# Editing a minibinder against archaeal NusA

The starting design was a 67-residue minibinder that laid two helices across a helical patch of its target, the probable transcription termination protein NusA from Euryarchaeota.

Target sequence: MIRTICFKERRYIEELRILTRATALDCIIDERFDRIVYLIKEGDMGLAIGRKGSNIRKMQRVLGKRIEMVEYSPEIEQFAKNVFKPADVVGVAKGDDGKLTVYISPNDLGIAIGKGGCTIEKARLLLARYFDTELGEVLAGSDTHA

Starting design: SITIDEFILLIFKIGVLSTALNALEKMDKEEPEDEEAEEELEEMKEDLREEAKDLRKEIIKTIKKMN

Co-folded model of the target and the binder:
């Protein structure tokens, strides 16, 4: 598979830096869901989003596309929490098959899946790309039954 | 003279300026539904104008460096 993402993705990363001053580590152009997903350097989410979301709204108006921002974390559980926001991730576990199971607060399961599965597919891509880990199941869970 | 990387960044900056100016033009045609929405729109337009102004200066500076 030949990728041209270096040029296009670099353009979107620079656009974020110019308009918000935030640094993105990567950018995913997700045409299936008509969105651009930025992987934001740890600590830069405040800059990227802006006061009351002013910067992310500005980005969406300028780019004419839906913008999603995920803060990077070197710890896989924290990264999963960041990816599934605003759904509440109560825990993660690796199964016998090496896949990551993500446990979501019961009331948030719909949010964790996302419309058309968009959030689950975002998580699948990011976990594979940055943690070399396949997303397994996304299940409702609680602290007492984890 | 400038490097290939500097030239690519220049191309990106010109593209961002173009999309920012296009967004400003569209915002000028919007009719906000209430006073709060109008204030929000004007704040965003002012911010984008300032960023476009700074970006234009950077582009001109880089072009002069090429000459």

The binder's first helix ran along target residues Phe7 to Leu19 and on toward Arg61 and Val62. Its second helix faced mainly the target's Arg57, Lys58, Arg61 and Val62, and the connecting loop also reached Arg61.

All structures and outcomes here were computed, and none was measured. A script chose the binder edits, building each variant on the running best.

## Ala20Ile

Ala20Ile, in the first helix, was expected to raise affinity for the target. Alanine had only grazed the target's Val62, whereas isoleucine reached target Leu19, probably filling space beside that hydrophobic side chain. The binder's neighboring Thr19 also moved its hydrogen bond from target Glu15 to Arg11 and met Val62. This variant became the running best.

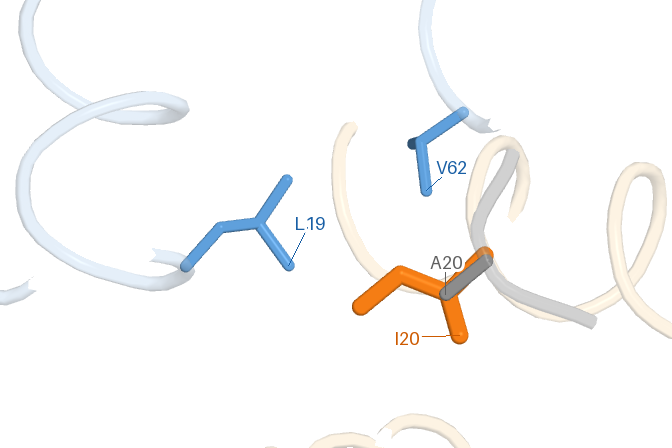
Ala20Ile near target Leu19 and Val62, with the old side chain in gray, the new one in orange and target residues in blue. In every panel, a dashed line is a polar contact in that particular model; the discussion ignores those that don't recur across predictions.

## Met27Gln

With Met27Gln, farther along the first helix, predicted affinity worsened. Methionine had rested against the target's Arg61, and glutamine hardly reached it. Arginine's stem is hydrocarbon, which may suit a sulfur-containing, nonpolar neighbor better than an amide. Met27 stayed.

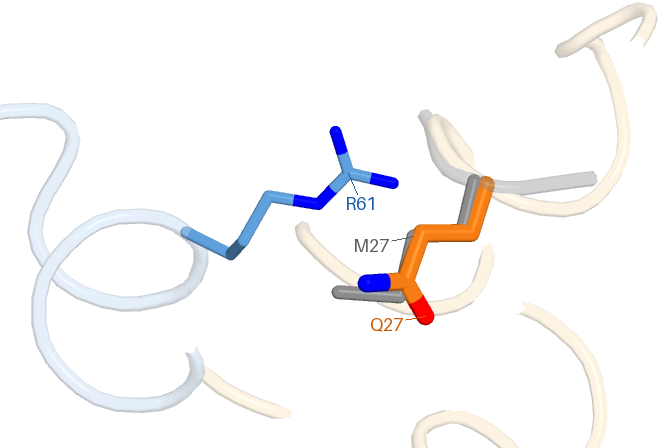
Met27Gln beside target Arg61.

## Met44Ile

In our computational screen, Met44Ile was predicted to weaken binding. From the second helix, methionine had stretched across the target's Arg57, Lys58 and Arg61, while isoleucine held only Arg61. Both are hydrophobic, so the difference probably lay in methionine's reach and flexibility. The edit was dropped.

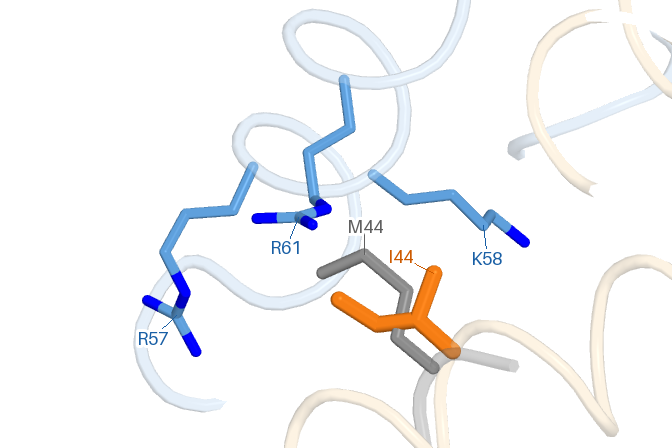
Met44Ile among target Arg57, Lys58 and Arg61.

## Phe12Gly

The Phe12Gly variant, set against the running best, was modelled as a much weaker binder. This first-helix ring had nestled among the target's Phe7, Arg10, Arg11 and Glu14. Glycine made no lasting contact, and the binder's Leu9 also lost Glu14. New contacts from binder Val16 and Thr19 apparently could not replace the ring, so Phe12 remained.

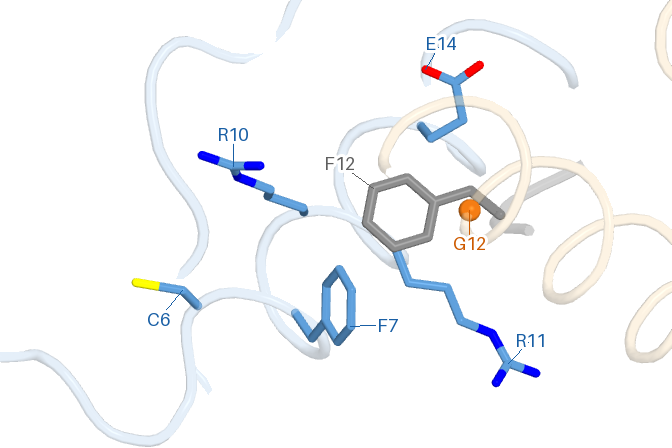
Phe12Gly with target Phe7, Arg10, Arg11 and Glu14.

## Leu9Val and Glu40Asp

Upon Leu9Val and Glu40Asp, the complex was predicted to form less readily. Each edit shortened a side chain by one carbon. In the first helix, valine only skimmed the target's Glu14, where leucine had sat snugly. In the second, aspartate lost glutamate's salt bridge to target Arg57. Either loss of reach could have been responsible, and neither edit was kept.

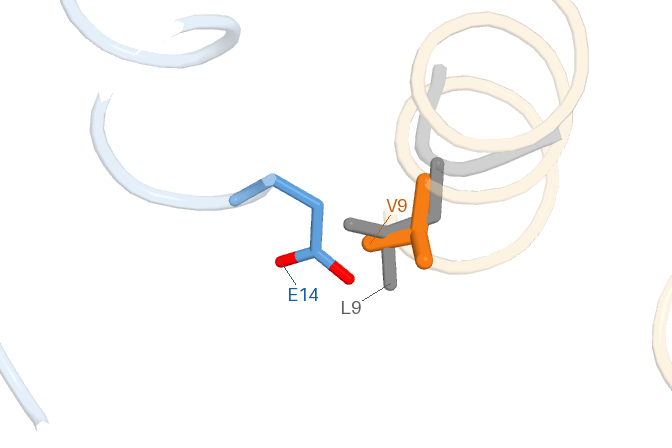
Leu9Val beside target Glu14.

## Leu48Gly, Glu51Gln and Leu55Phe

Against the running best, the variant with Leu48Gly, Glu51Gln and Leu55Phe lost heavily on predicted affinity. In the second helix, Leu48 had covered the target's Lys58 and Val62, Glu51 had brushed Ile18, Leu19 and Lys58, and Leu55 had brushed Ile18. The variant could not be placed reliably, so its contacts are unknown. Glycine removes hydrophobic bulk and tends to loosen helices, making it a plausible but unproven cause. All three edits were discarded.

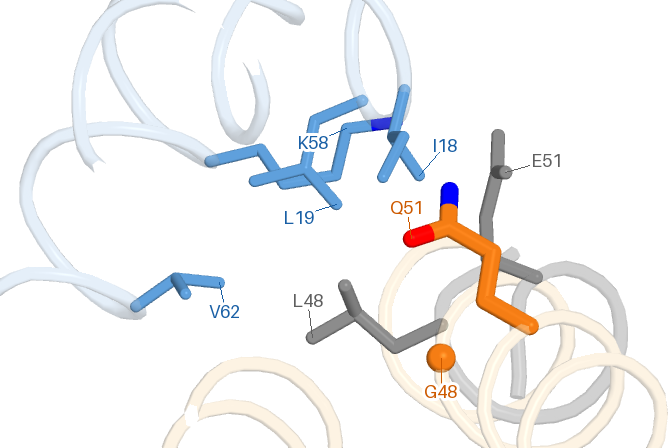
Glu51Gln and Leu48Gly with target Ile18, Leu19, Lys58 and Val62.

## Met44Tyr

Met44Tyr was expected to lower affinity sharply. Tyrosine still lay against the target's Lys58 and Arg61, and it hydrogen-bonded to Arg57 where methionine had made nonpolar contact. Those contacts do not explain so large a drop. Taken with Met44Ile, the result suggests that a slim, flexible chain fits here better than a branch or a ring. Methionine was retained.

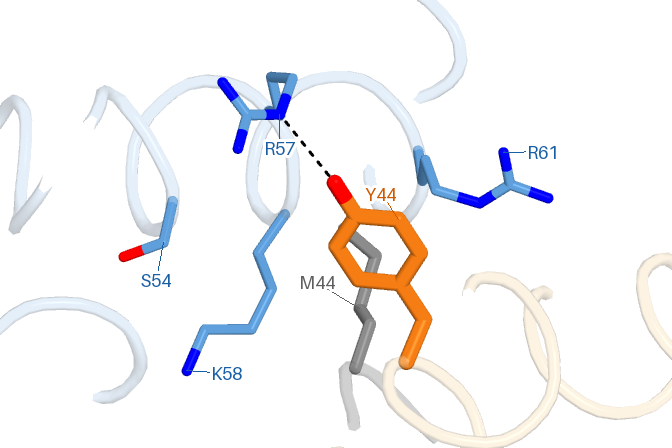
Met44Tyr among target Ser54, Arg57, Lys58 and Arg61.

## Asp5Glu and Thr19Lys

With Asp5Glu and Thr19Lys, both in the first helix, predicted affinity improved greatly. Aspartate had scarcely reached the target's Arg10, but the longer glutamate formed a salt bridge with it. Lysine kept threonine's contact with target Val62 and paired with Glu15, although it gave up the hydrogen bond to Arg11 and sat near that like charge.

Elsewhere, binder Val16 gained contact with target Leu19 and binder Ile20 with Val62, while binder Gly15 lost its backbone hydrogen bond to Arg11. The new charge pairs probably outweighed the costs, though neither edit was tested alone. Both entered the running best.

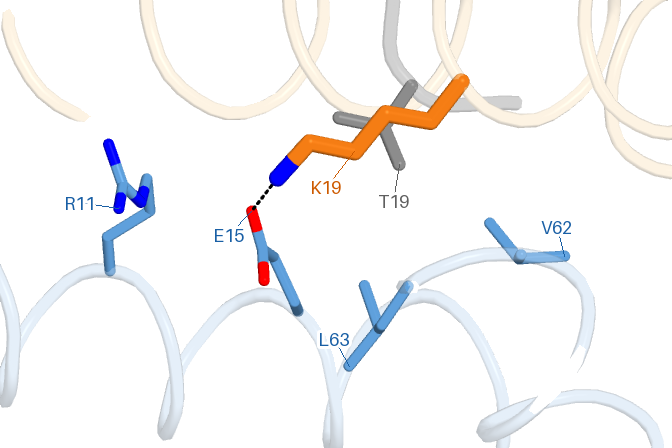
Thr19Lys with target Arg11, Glu15, Val62 and Leu63.

## Lys19Phe, Met44Ile and Glu51Asp

The combination of Lys19Phe, Met44Ile and Glu51Asp was predicted to weaken binding. Phenylalanine gave up the salt bridge to the target's Glu15 and sat only loosely near Val62. Ile44 again missed target Arg57. Asp51 preserved the salt bridge that Glu51 now made with target Lys58, and also touched Leu19. Since Met44Ile had already fared worse alone, the loss cannot be pinned on position 19. None was carried forward.

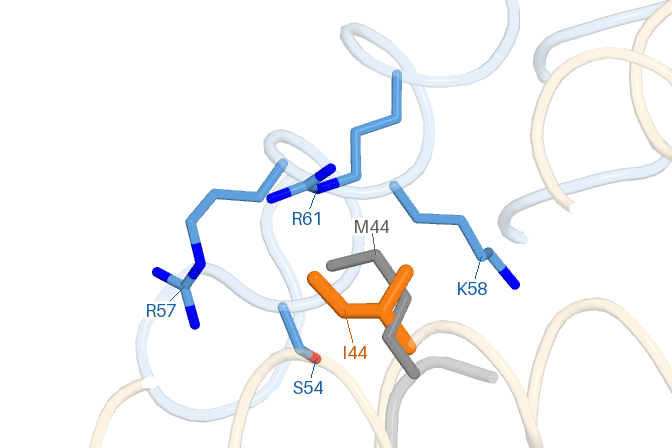
Met44Ile with target Ser54, Arg57, Lys58 and Arg61.

## Gly15Ile

The Gly15Ile variant was modelled as roughly equivalent to the running best. This first-helix glycine no longer held the target, and isoleucine added a contact with target Arg11. There was evidently room for a side chain, but filling it brought no clear benefit, so Gly15 stayed.

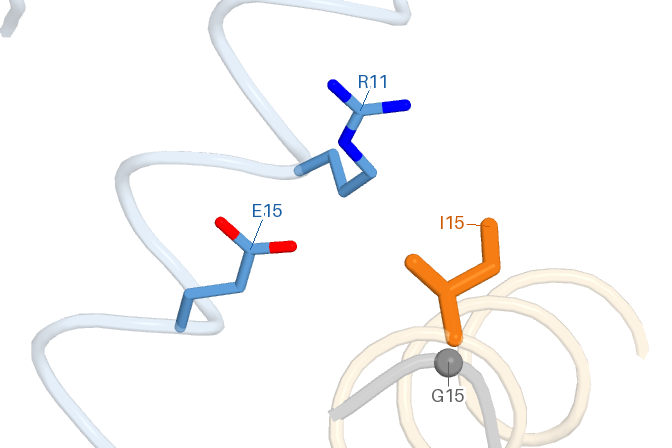
Gly15Ile near target Arg11 and Glu15.

## Lys61Ala

Upon Lys61Ala, the complex was predicted to form about as readily as before. Neither lysine nor alanine at this second-helix position engaged the target, which probably explains the indifference. The running best was unchanged.

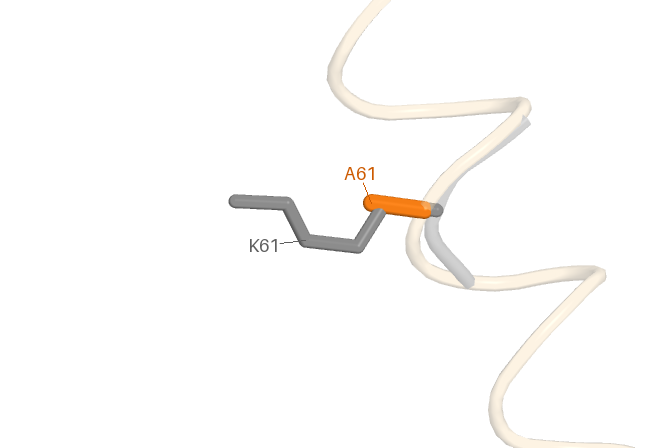
Lys61Ala in the binder, with no target residue close enough to draw.

## Phe12His

Against the running best, Phe12His lost on predicted affinity. Histidine kept the target's Arg11 and Glu14 but let go of Phe7 and Arg10, and binder Leu9 again slipped off Glu14. The smaller, more polar ring seemed to fill the site only partly, consistent with a milder penalty than glycine's. Phenylalanine was kept.

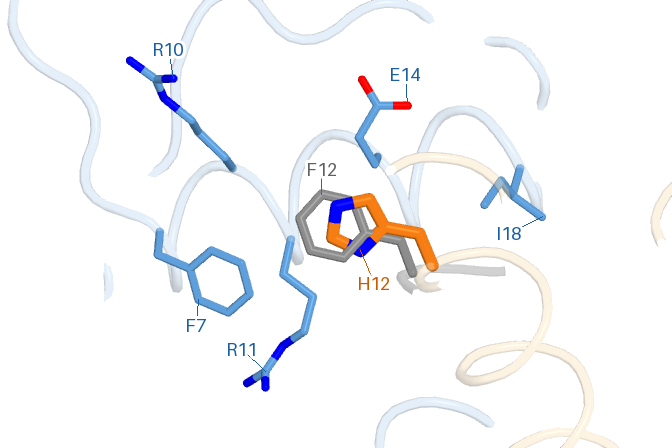
Phe12His with target Phe7, Arg10, Arg11, Glu14 and Ile18.

## Glu30Asp

Glu30Asp, in the loop, was expected to leave affinity essentially intact. Both acids formed a salt bridge with the target's Arg61. A loop may adjust to a shorter side chain more easily than a helix can, as Asp40 had lost its partner. With nothing clearly gained, Glu30 stayed.

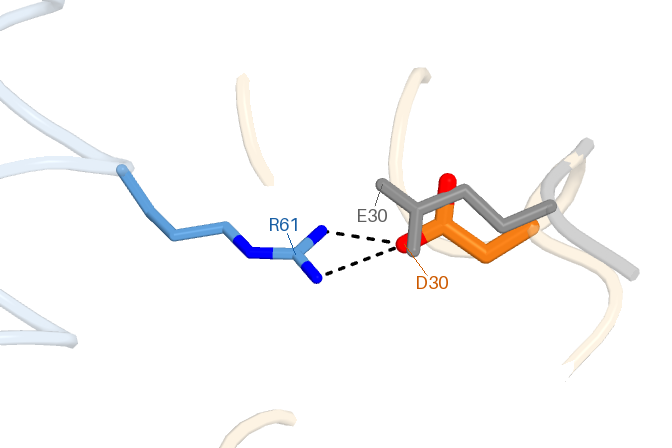
Glu30Asp beside target Arg61.

## Leu55Gln

With Leu55Gln, in the second helix, predicted affinity was about maintained. Glutamine leaned against the target's Ile18 as leucine had, suggesting that this contact tolerates a polar tip. Other contacts shuffled: binder Glu51 swapped its salt bridge from target Lys58 to Arg21, and binder Lys19 left Val62. The edit was not adopted.

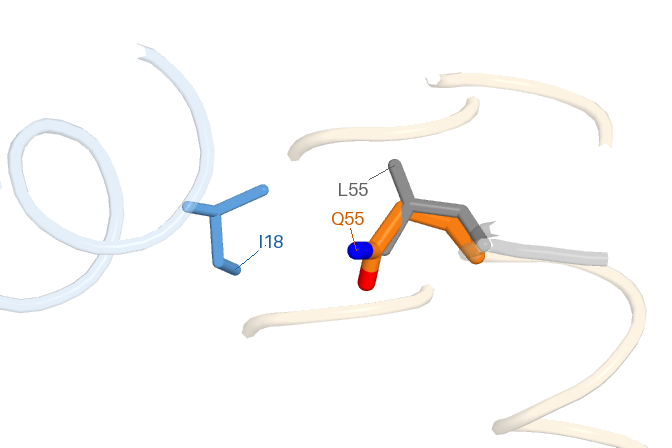
Leu55Gln beside target Ile18.

## Lys19His and Ile20Asp

Together, Lys19His and Ile20Asp were predicted to weaken binding severely. Lysine had paired with the target's Glu15, and isoleucine had covered target Leu19 and Val62. No dependable binding arrangement emerged for the variant. Histidine is shorter than lysine and usually neutral, while aspartate would bring a charge against hydrophobic surface, so either might have disrupted the first helix's hold. Both were rejected.

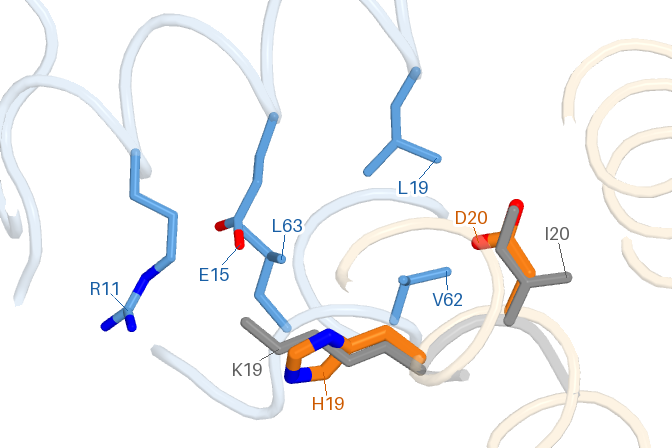
Lys19His and Ile20Asp laid onto the earlier design's pose, with target Arg11, Glu15, Leu19, Val62 and Leu63.

## Val16Ala, Glu51Ile and Ile60Lys

The variant with Val16Ala, Glu51Ile and Ile60Lys was modelled as a stronger binder than the running best. In the first helix, Val16 had pressed against the target's Glu15, Ile18 and Leu19, whereas alanine only grazed the first two. In the second, Ile51 traded a salt bridge with target Lys58 for hydrophobic contact with Leu19. Position 60 stayed clear of the target throughout.

Binder Lys19 left Val62 and settled closer against Glu15, and binder Asp47 drew closer to Lys58. Isoleucine may have taken over the covering of target Leu19 as valine withdrew, but no edit can be credited individually. All three joined the running best.

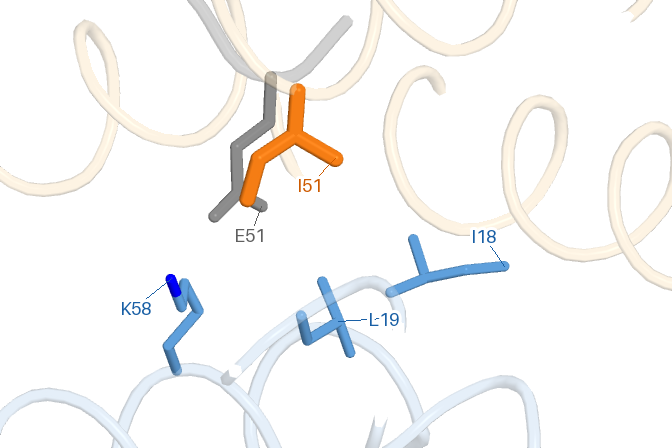
Glu51Ile with target Ile18, Leu19 and Lys58.

## Ile8Ala, Glu30Phe and Asp47Ser

Upon Ile8Ala, Glu30Phe and Asp47Ser, the complex was predicted to form far less readily. Ile8, in the first helix, had only brushed the target's Phe7 and Arg10. The loop's Glu30 and the second helix's Asp47 had formed salt bridges with target Arg61 and Lys58, respectively. The variant's placement was too uncertain to read contacts from, but removing acids opposite this basic patch is a reasonable suspect. The edits were set aside.

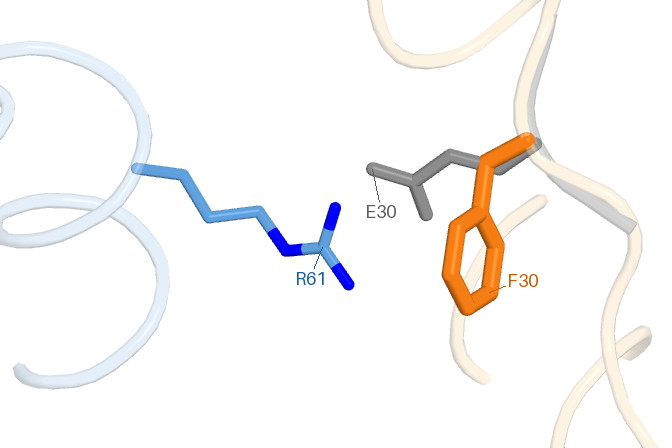
Glu30Phe laid onto the earlier design's pose, beside target Arg61.

## Phe12Tyr and Ala16Gln

Against the running best, Phe12Tyr with Ala16Gln lost by a wide margin on predicted affinity. Tyrosine hydrogen-bonded to the backbone of target Phe7 and kept Arg10 and Arg11, but no longer nestled against Phe7 or Glu14. Glutamine pressed on target Glu15 and Ile18 more firmly than alanine had. The hydroxyl may have shifted the ring, or glutamine may have crowded the interface. Neither edit was kept.

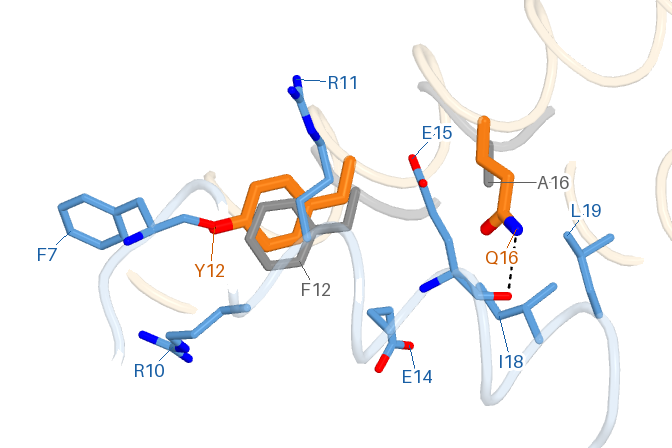
Phe12Tyr and Ala16Gln with target Phe7, Arg10, Arg11, Glu14, Glu15 and Ile18.

## Ala16His and Lys19Asn

Ala16His and Lys19Asn together were expected to lower affinity. Histidine filled out contacts with the target's Glu15 and Ile18 and reached Arg11, while asparagine replaced the Glu15 salt bridge with a hydrogen bond. On the second helix, Leu55 lost target Ile18 and Asp47 sat less closely against Lys58. Added bulk, lost charge or both could account for the result, and the pair was dropped.

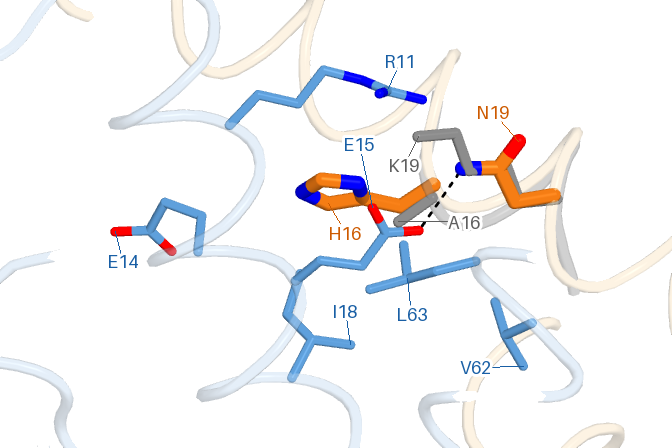
Lys19Asn and Ala16His with target Arg11, Glu14, Glu15, Ile18 and Val62.

## What the predictions favor for this target

The best design overall carried Asp5Glu, Val16Ala, Thr19Lys, Ala20Ile, Glu51Ile and Ile60Lys. It was predicted to bind far better than the start, through a confidently modelled interface.

Final design: SITIEEFILLIFKIGALSKILNALEKMDKEEPEDEEAEEELEEMKEDLREIAKDLRKEIKKTIKKMN

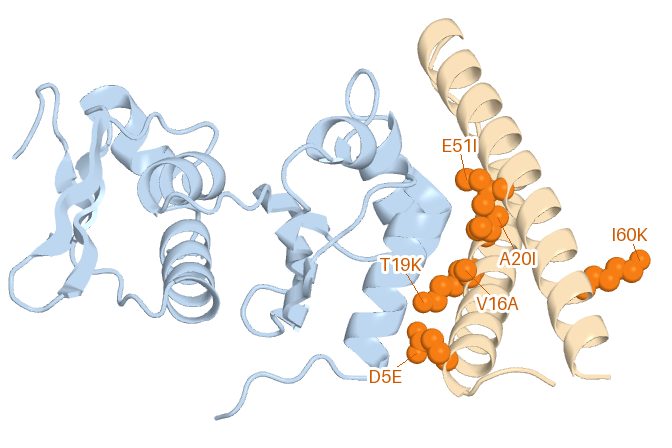
The final complex, with the target in pale blue, the binder in pale orange and side chains that differ from the start as orange spheres.

The predictions favored nonpolar side chains of particular shapes. Binder position 12 did best with phenylalanine among the target's Phe7, Arg10, Arg11 and Glu14, and position 44 with methionine across Arg57, Lys58 and Arg61. Isoleucine at 20 covered target Leu19 and Val62, accompanied in the best design by Ala23, Leu48 and Ile51, while Leu9 rested on target Glu14. Methionine also beat glutamine at 27, although it made no firm contact in the final complex.

Around these, the predictions favored complementary charges with enough reach: binder Glu5 for target Arg10, Lys19 for Glu15, Glu40 for Arg57, Asp47 for Lys58, and either acid at 30 for Arg61. Most of that evidence came from combined edits, so the individual contributions remain uncertain. Binder positions 15, 55 and 61 tolerated the replacements tried.

The clearest things to avoid were a smaller side chain at 12 and a branch or ring at 44. Combined edits also argued against removing the charge at 19, placing an acid at 20, glycine at 48 or a large residue at 16, and stripping the acids that face the target's basic patch.